# Antibody Fv variants against a TOBE domain-containing protein from Cyanophyceae

Target sequence: MNLLTLRCEQQAALFAHLRLPLPKAMGDPREVVLGIRPEHLCLLEKEDAQGVRGTVDLVENLGMSRLLRIKVEGYDLRLRMLLPADQPWSGEAVIFGVPRDRLHWFDSQTQVRWG

Starting Fv, with each chain numbered sequentially: VH: QVQLQQSGAELVKPGASVKISCKASGVTFTDDSINWVKQRPGKGLEWIGQIVPRSGKTNYNGKFKGKATLTADKSSSTAYMQLSSLSSEDSAVYFCARPHRSSDNKLEMYWGQGTSVTVSS VL: DIQMTQTTSSLSASLGDRVTISCRASQDTDDMLNWYQQKPDGTVKLLIYYADSLESGVPSRFSGSGSGTDYSLTISNLEQEDIATYFCQQMDKLPLTFGGGTKLEIK

The predicted pose of the binder on its target:
Amino acid sequence: MNLLTLRCEQQAALFAHLRLPLPKAMGDPREVVLGIRPEHLCLLEKEDAQGVRGTVDLVENLGMSRLLRIKVEGYDLRLRMLLPADQPWSGEAVIFGVPRDRLHWFDSQTQVRWG
Amino acid sequence: QVQLQQSGAELVKPGASVKISCKASGVTFTDDSINWVKQRPGKGLEWIGQIVPRSGKTNYNGKFKGKATLTADKSSSTAYMQLSSLSSEDSAVYFCARPHRSSDNKLEMYWGQGTSVTVSS
Amino acid sequence: DIQMTQTTSSLSASLGDRVTISCRASQDTDDMLNWYQQKPDGTVKLLIYYADSLESGVPSRFSGSGSGTDYSLTISNLEQEDIATYFCQQMDKLPLTFGGGTKLEIK
Repeated sequence: MNLLTLRCEQQAALFAHLRLPLPKAMGDPREVVLGIRPEHLCLLEKEDAQGVRGTVDLVENLGMSRLLRIKVEGYDLRLRMLLPADQPWSGEAVIFGVPRDRLHWFDSQTQVRWG
Repeated sequence: QVQLQQSGAELVKPGASVKISCKASGVTFTDDSINWVKQRPGKGLEWIGQIVPRSGKTNYNGKFKGKATLTADKSSSTAYMQLSSLSSEDSAVYFCARPHRSSDNKLEMYWGQGTSVTVSS
Repeated sequence: DIQMTQTTSSLSASLGDRVTISCRASQDTDDMLNWYQQKPDGTVKLLIYYADSLESGVPSRFSGSGSGTDYSLTISNLEQEDIATYFCQQMDKLPLTFGGGTKLEIK
């Protein structure tokens, strides 16, 4: 699972240009750890307001799948995406989607899961 | 470079209290929890609780509520655990540990060397 | 509380062997699972975090696998320095809980 320490503003976590709403139970913290499974990220074909731009800087072949390490463009964020081995992919620049229904939330200080 | 240095071994009488220290060096001592773990021979590891030094926020394993009290002193970068009303069951090695999640999706974890507490009957 | 179970309490193997240590959680931990090594002198260190990520400075002969409730630590090409007790620990929900440990001895 990707675990990303993000700043928060007005009950939302800041992930690149996106504002990801926090669960109500978290209140209004200054910081959170966001969890996203690599297999729940997906490549987008074209520009999307909800899409995030990144650069692939490492590829690991896991046999049935590939693990891409992606640096988010313009931000100090890195994450991993899992692609099926037969999914075509080329180049270093990618756009990926962040699924809102697959997010995991942790307290950055106590390291306890929220919700 | 990063070290959690714990105070020395303690030999104590039943019913007394003891205070164990855990001094952090080479890391920021404010925002990451300091965790405490008990190890009795043959009983494995038990998580006692944690403290966040900046806020003083604590979480305790229910089994140790009333037994353990966690505090932190930011000016000396030192966490403390006090054990009260000691009995033979409290004879153990006690560790402090400090996890830190980086922005690069990595976990850094450091353990103290352990502090032996022996409660003499 | 999430109960962590290591059914094998001790294990004997030969130098150069591949060994696998199992850990089962009473509920899904979402890969929030760590493996620790405790040497005979009592020193504890993190080997594997988030189920399968290798800690910096740990030899590549150590690997973690599993998901959900079932996790494994594998040691390939066993060396003398690998004599230790190995613990899994879930880091998903409080209270944090450890497996009972697996003591590894070399014949």

All structures and binding effects described here were predicted from modelled interfaces, and none was measured.

## Light D31W

Light D31W ranked worse than the starting design, which served as the first template. In CDR-L1, light D31 had formed a salt bridge with target R37. Tryptophan removed the charge and added a bulky ring, and the variant could not be placed reliably on the target. Either change may have been responsible.

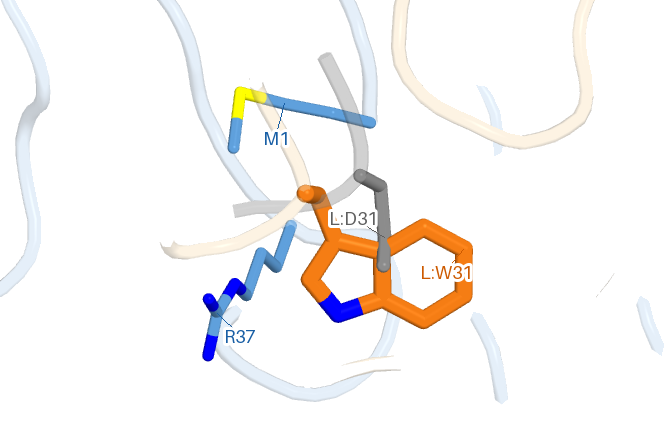
Light D31W near target M1 and R37, with the old side chain in gray, the new one in orange and target residues in blue. Here and below, any dashes link polar atoms that lie close in one sampled model; the text counts only contacts that most of the models share.

## Light D92Q

Predicted binding was weaker with light D92Q. This CDR-L3 aspartate had lain against target R113, holding it through a salt bridge and a hydrogen bond between backbones. Glutamine is polar but neutral, and the resulting complex was uncertain, suggesting that the charge pair helped anchor the loop.

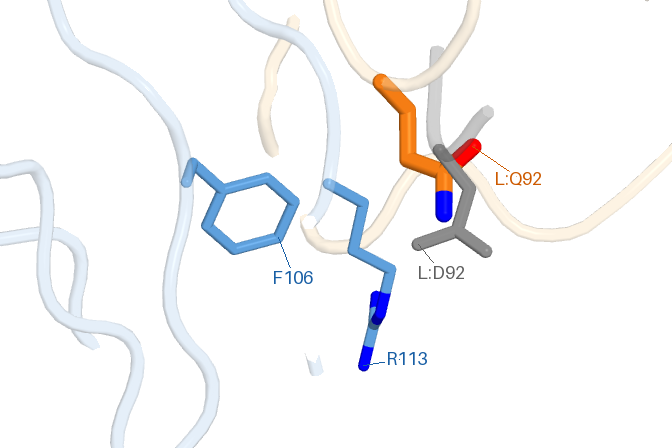
Light D92Q with target F106 and R113.

## Heavy S33F

Heavy S33F came out behind in the prediction. In CDR-H1, heavy S33 had made a backbone-to-backbone hydrogen bond with Q109 in a target loop. No dependable binding mode emerged with phenylalanine, perhaps because its ring prevented so close an approach of the main chains.

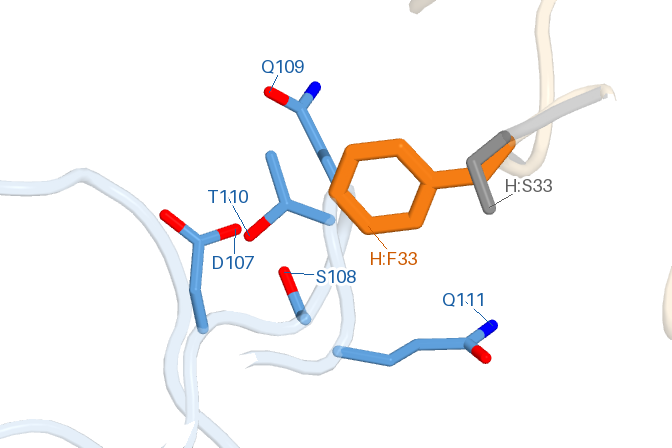
Heavy S33F overlaid on the template's pose, beside target residues D107 to Q111.

## Light L94F

Light L94F ranked about level with the template and was not retained. Leucine and phenylalanine both rested against target V112 from CDR-L3. Light L96 gained contact with target V112 and heavy N105 with target L4, while heavy Q50 lost its hydrogen bond to the target T110 backbone and light M91 left target Q111. The site appeared to accept either hydrophobic side chain.

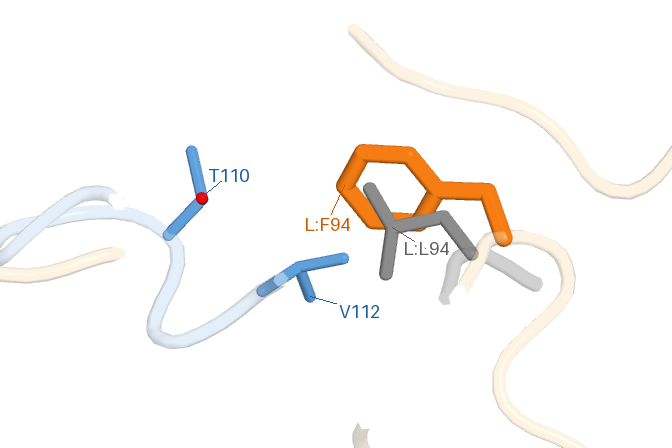
Light L94F with target T110 and V112.

## Heavy R101V

With heavy R101V, predicted binding was far stronger, and this variant became the template. The CDR-H3 arginine had touched target V33 and Q111 without forming a salt bridge. Valine instead settled against target L3 and V33, nonpolar strand residues that plausibly suited a compact hydrophobic group better than a long, charged one.

The Fv also shifted on the target. Heavy D104 gained a salt bridge with target R80, and heavy N105 now bonded to target L3 backbone to backbone and touched target L4. Light D30 lost its salt bridge with target R37, and light M91 its contact with target Q111. The improvement may have reflected this repositioning as well as the valine's own contacts.

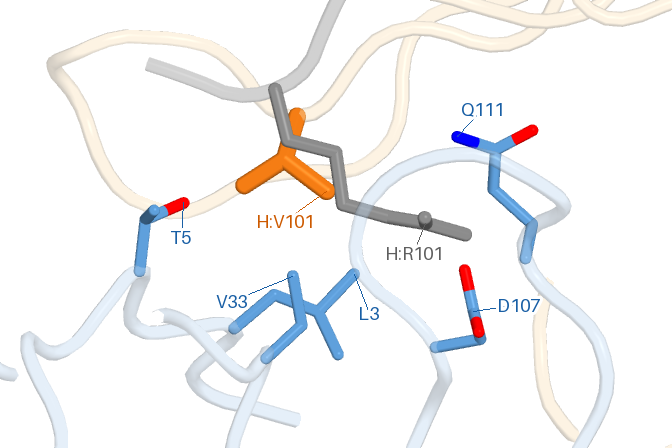
Heavy R101V among target L3, T5, V33, D107 and Q111.

## Heavy N105K

Heavy N105K ranked far worse than the new template. From CDR-H3, the asparagine had contacted target L3 and L4 and hydrogen-bonded to the backbones of target L3 and R78. With lysine, the placement of the Fv became unreliable. A long, positive side chain probably fitted poorly against these strands and near the target's arginines.

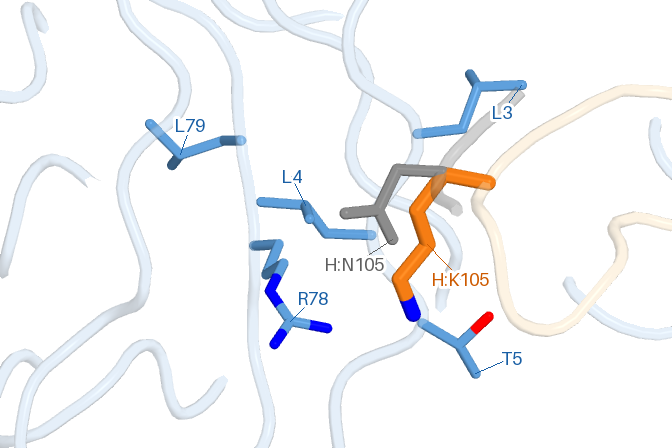
Heavy N105K with target L3, L4, T5, R78 and L79.

## Heavy P99Q

The prediction put heavy P99Q far behind. The proline, near the start of CDR-H3, had rested against target Q111, whereas glutamine yielded no well-defined complex. Because proline restricts the backbone, the mutation may have loosened the loop as well as altering that contact.

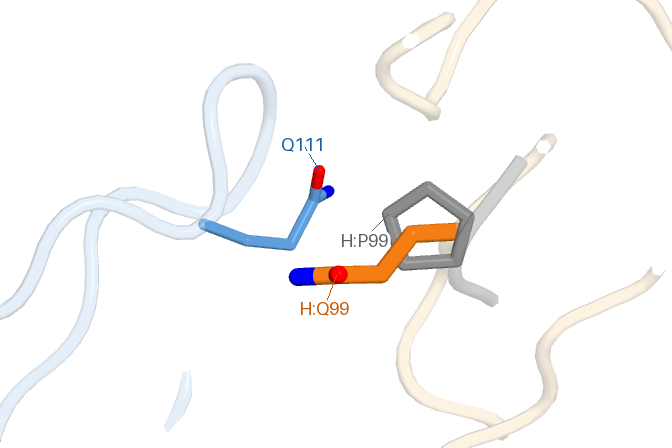
Heavy P99Q superimposed on the template's pose, next to target Q111.

## Heavy S33T

Predicted binding was far weaker for heavy S33T. The template retained the main-chain hydrogen bond between this CDR-H1 serine and target Q109. Threonine kept the hydroxyl and added only a methyl group, yet left the binding mode uncertain, pointing to tight space or a need for serine's backbone geometry.

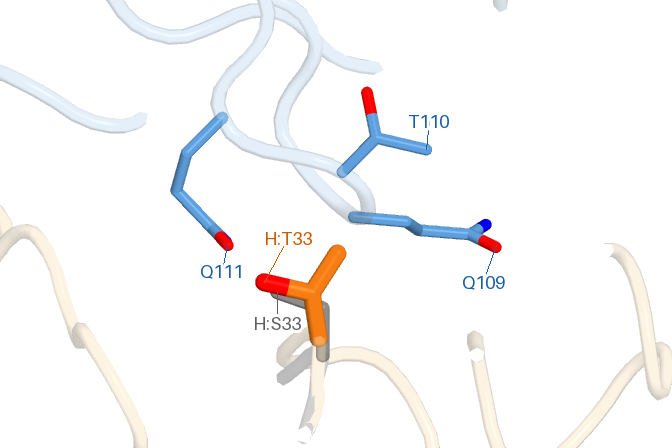
Heavy S33T placed on the template's pose, with target Q109, T110 and Q111.

## Light D52E

Light D52E ranked far below the template. In CDR-L2, the aspartate had formed a salt bridge with target R37 while lying close to the similarly charged target E39. Glutamate lost the bridge and remained near target E39. The extra methylene thus appeared to remove the attraction while leaving the repulsion.

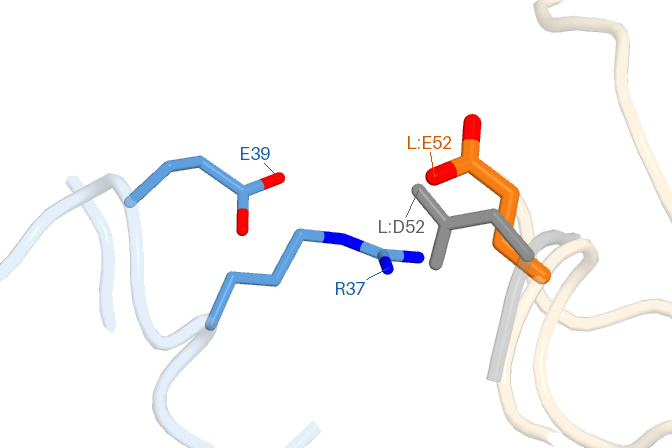
Light D52E with target R37 and E39.

## Heavy S33Q

Heavy S33Q came out far behind in the prediction. The Fv could not be positioned with confidence, so the CDR-H1 backbone bond to target Q109 could no longer be assigned. Aromatic, branched and flexible polar replacements had now all ranked below serine, and their shared feature, greater size, was the simplest explanation.

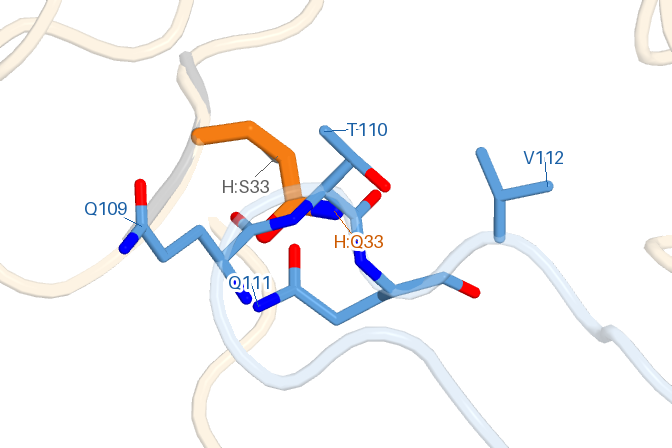
Heavy S33Q overlaid on the template's pose, alongside target residues Q109 to V112.

## Light D92Y

For light D92Y, predicted binding was much weaker. Tyrosine lay against target R113 in place of the CDR-L3 salt bridge, and light M91 regained contact with target Q111. Aromatic rings can stack favorably with arginine, but this result and the glutamine variant both suggested that the position needed a negative charge.

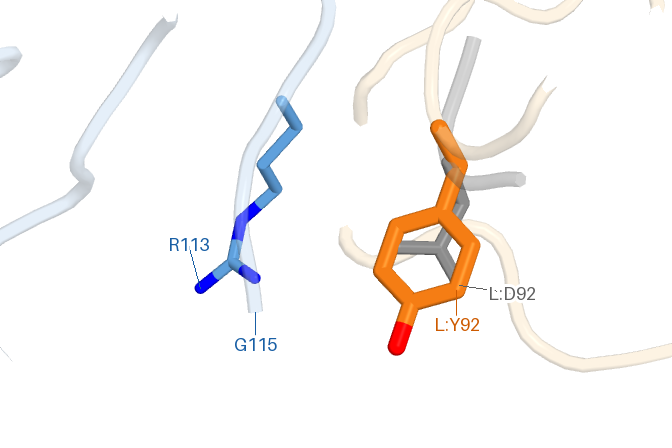
Light D92Y with target R113 and G115.

## Heavy K106E

Heavy K106E left the ranking essentially unchanged, and the template was kept. The CDR-H3 lysine had been close to target R80, a pairing of like charges. Glutamate removed that mismatch but only grazed target L3 and R80, while heavy D104 lost its salt bridge to target R80. These effects may have cancelled.

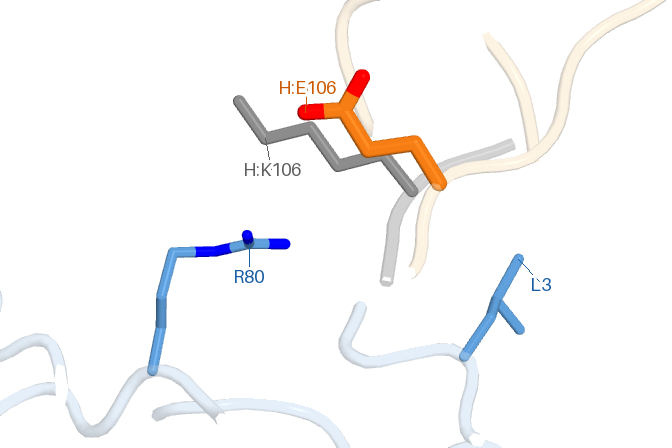
Heavy K106E with target L3 and R80.

## Light D31E

Light D31E ranked better and was carried forward as the template. Glutamate preserved the CDR-L1 salt bridge with target R37 and also lay along that arginine. Elsewhere, heavy N105 exchanged a hydrogen bond to the target R78 backbone for one to the target L3 backbone. Unlike tryptophan, glutamate added reach while keeping the charge, which probably explained its advantage.

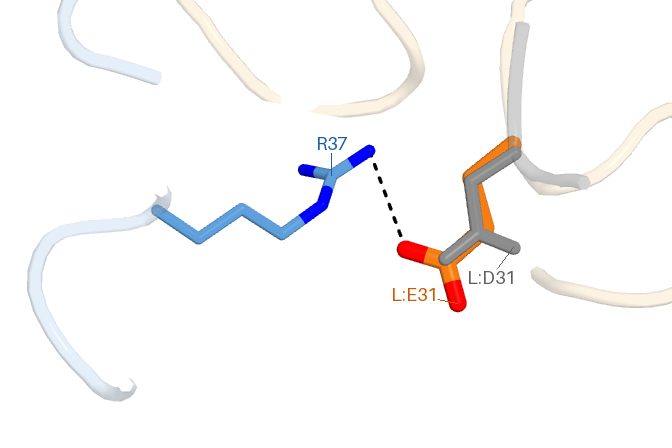
Light D31E with target R37.

## Light Y50L

Predicted binding weakened with light Y50L. At this CDR-L2 position, both tyrosine and leucine contacted target M1, L3 and F106 and made a backbone hydrogen bond to target R37. Heavy N105 reversed its hydrogen-bond exchange and touched target L3, and light M91 reached target F106. These contacts did not clearly explain the decline, although leucine may have filled the space less well than the ring.

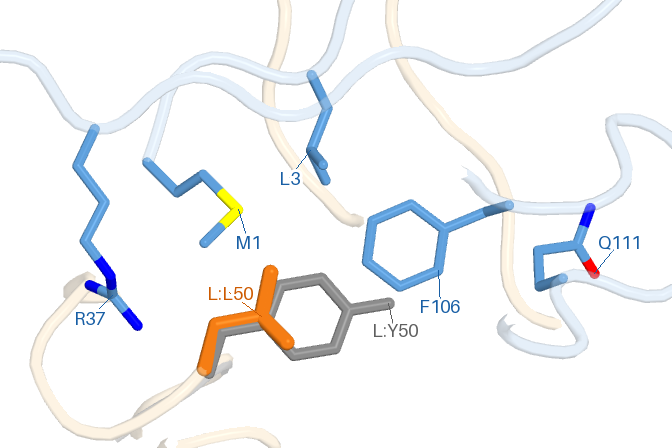
Light Y50L among target M1, L3, R37, F106 and Q111.

## Light M32Y

Light M32Y came out ahead in the prediction and was retained. The CDR-L1 methionine had touched target H104, F106 and R113. Tyrosine kept the contact with target F106, gave up the others, and both touched target Q111 and hydrogen-bonded to its backbone. Combining an aromatic surface with a hydroxyl probably suited this partly polar site.

Heavy S33 also gained contact with target T110 and heavy V101 with target Q111, and heavy N105 regained its bond to the target R78 backbone. Heavy Q50 lost its hydrogen bond to target T110, heavy N105 its contact with target L4, and light E31 its close packing, though not its salt bridge, with target R37.

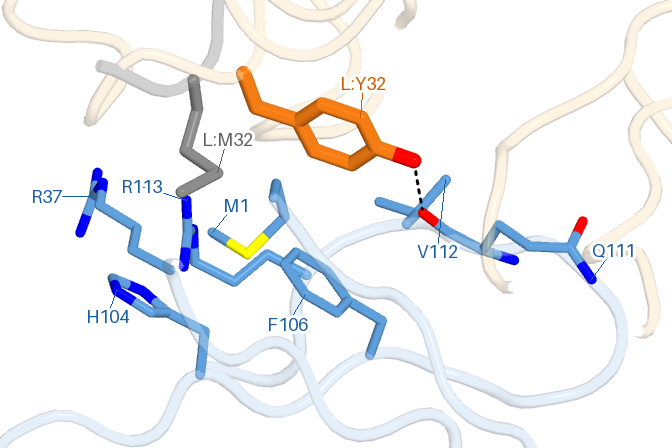
Light M32Y with surrounding target residues, including H104, F106, Q111 and R113.

## Heavy R101V with light D31E/M32Y

The best design combined these three mutations. It ranked far better than the starting Fv, and its interface was predicted with confidence.

Final sequence: VH: QVQLQQSGAELVKPGASVKISCKASGVTFTDDSINWVKQRPGKGLEWIGQIVPRSGKTNYNGKFKGKATLTADKSSSTAYMQLSSLSSEDSAVYFCARPHVSSDNKLEMYWGQGTSVTVSS VL: DIQMTQTTSSLSASLGDRVTISCRASQDTDEYLNWYQQKPDGTVKLLIYYADSLESGVPSRFSGSGSGTDYSLTISNLEQEDIATYFCQQMDKLPLTFGGGTKLEIK

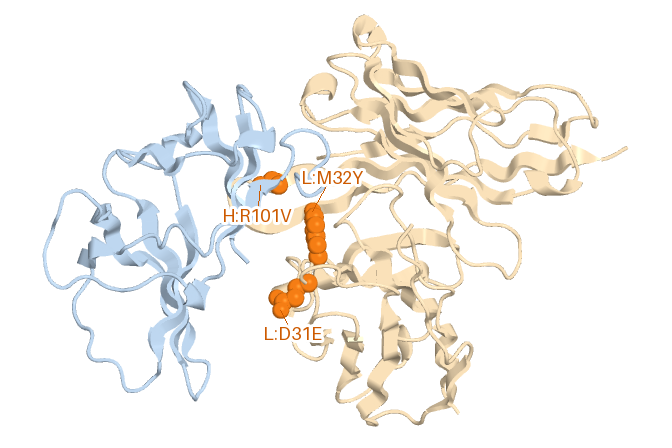
The final complex, with the target in pale blue, the binder in pale orange and the mutated side chains as orange spheres.

## What the predictions favor

On the target's strands, the predictions favored a compact hydrophobic residue at heavy 101 against target L3 and V33, which gave the largest gain, and asparagine at heavy 105 for bonding to the target backbone. Around target F106, they preferred tyrosine at light 32 and light 50. Along the target loop from Q109 to V112, they favored a small serine at heavy 33 and proline at heavy 99, while light 94 accepted leucine or phenylalanine.

Target arginines were best met by acidic side chains of suitable length: glutamate at light 31 for target R37 and aspartate at light 92 for target R113. Heavy D104, which was not varied, paired with target R69 and R80 in the final model. The predictions argued against removing the charge at light 31 or 92, lengthening light D52 near target E39, enlarging heavy S33, replacing heavy P99 with glutamine, or placing long basic side chains at heavy 101 or 105.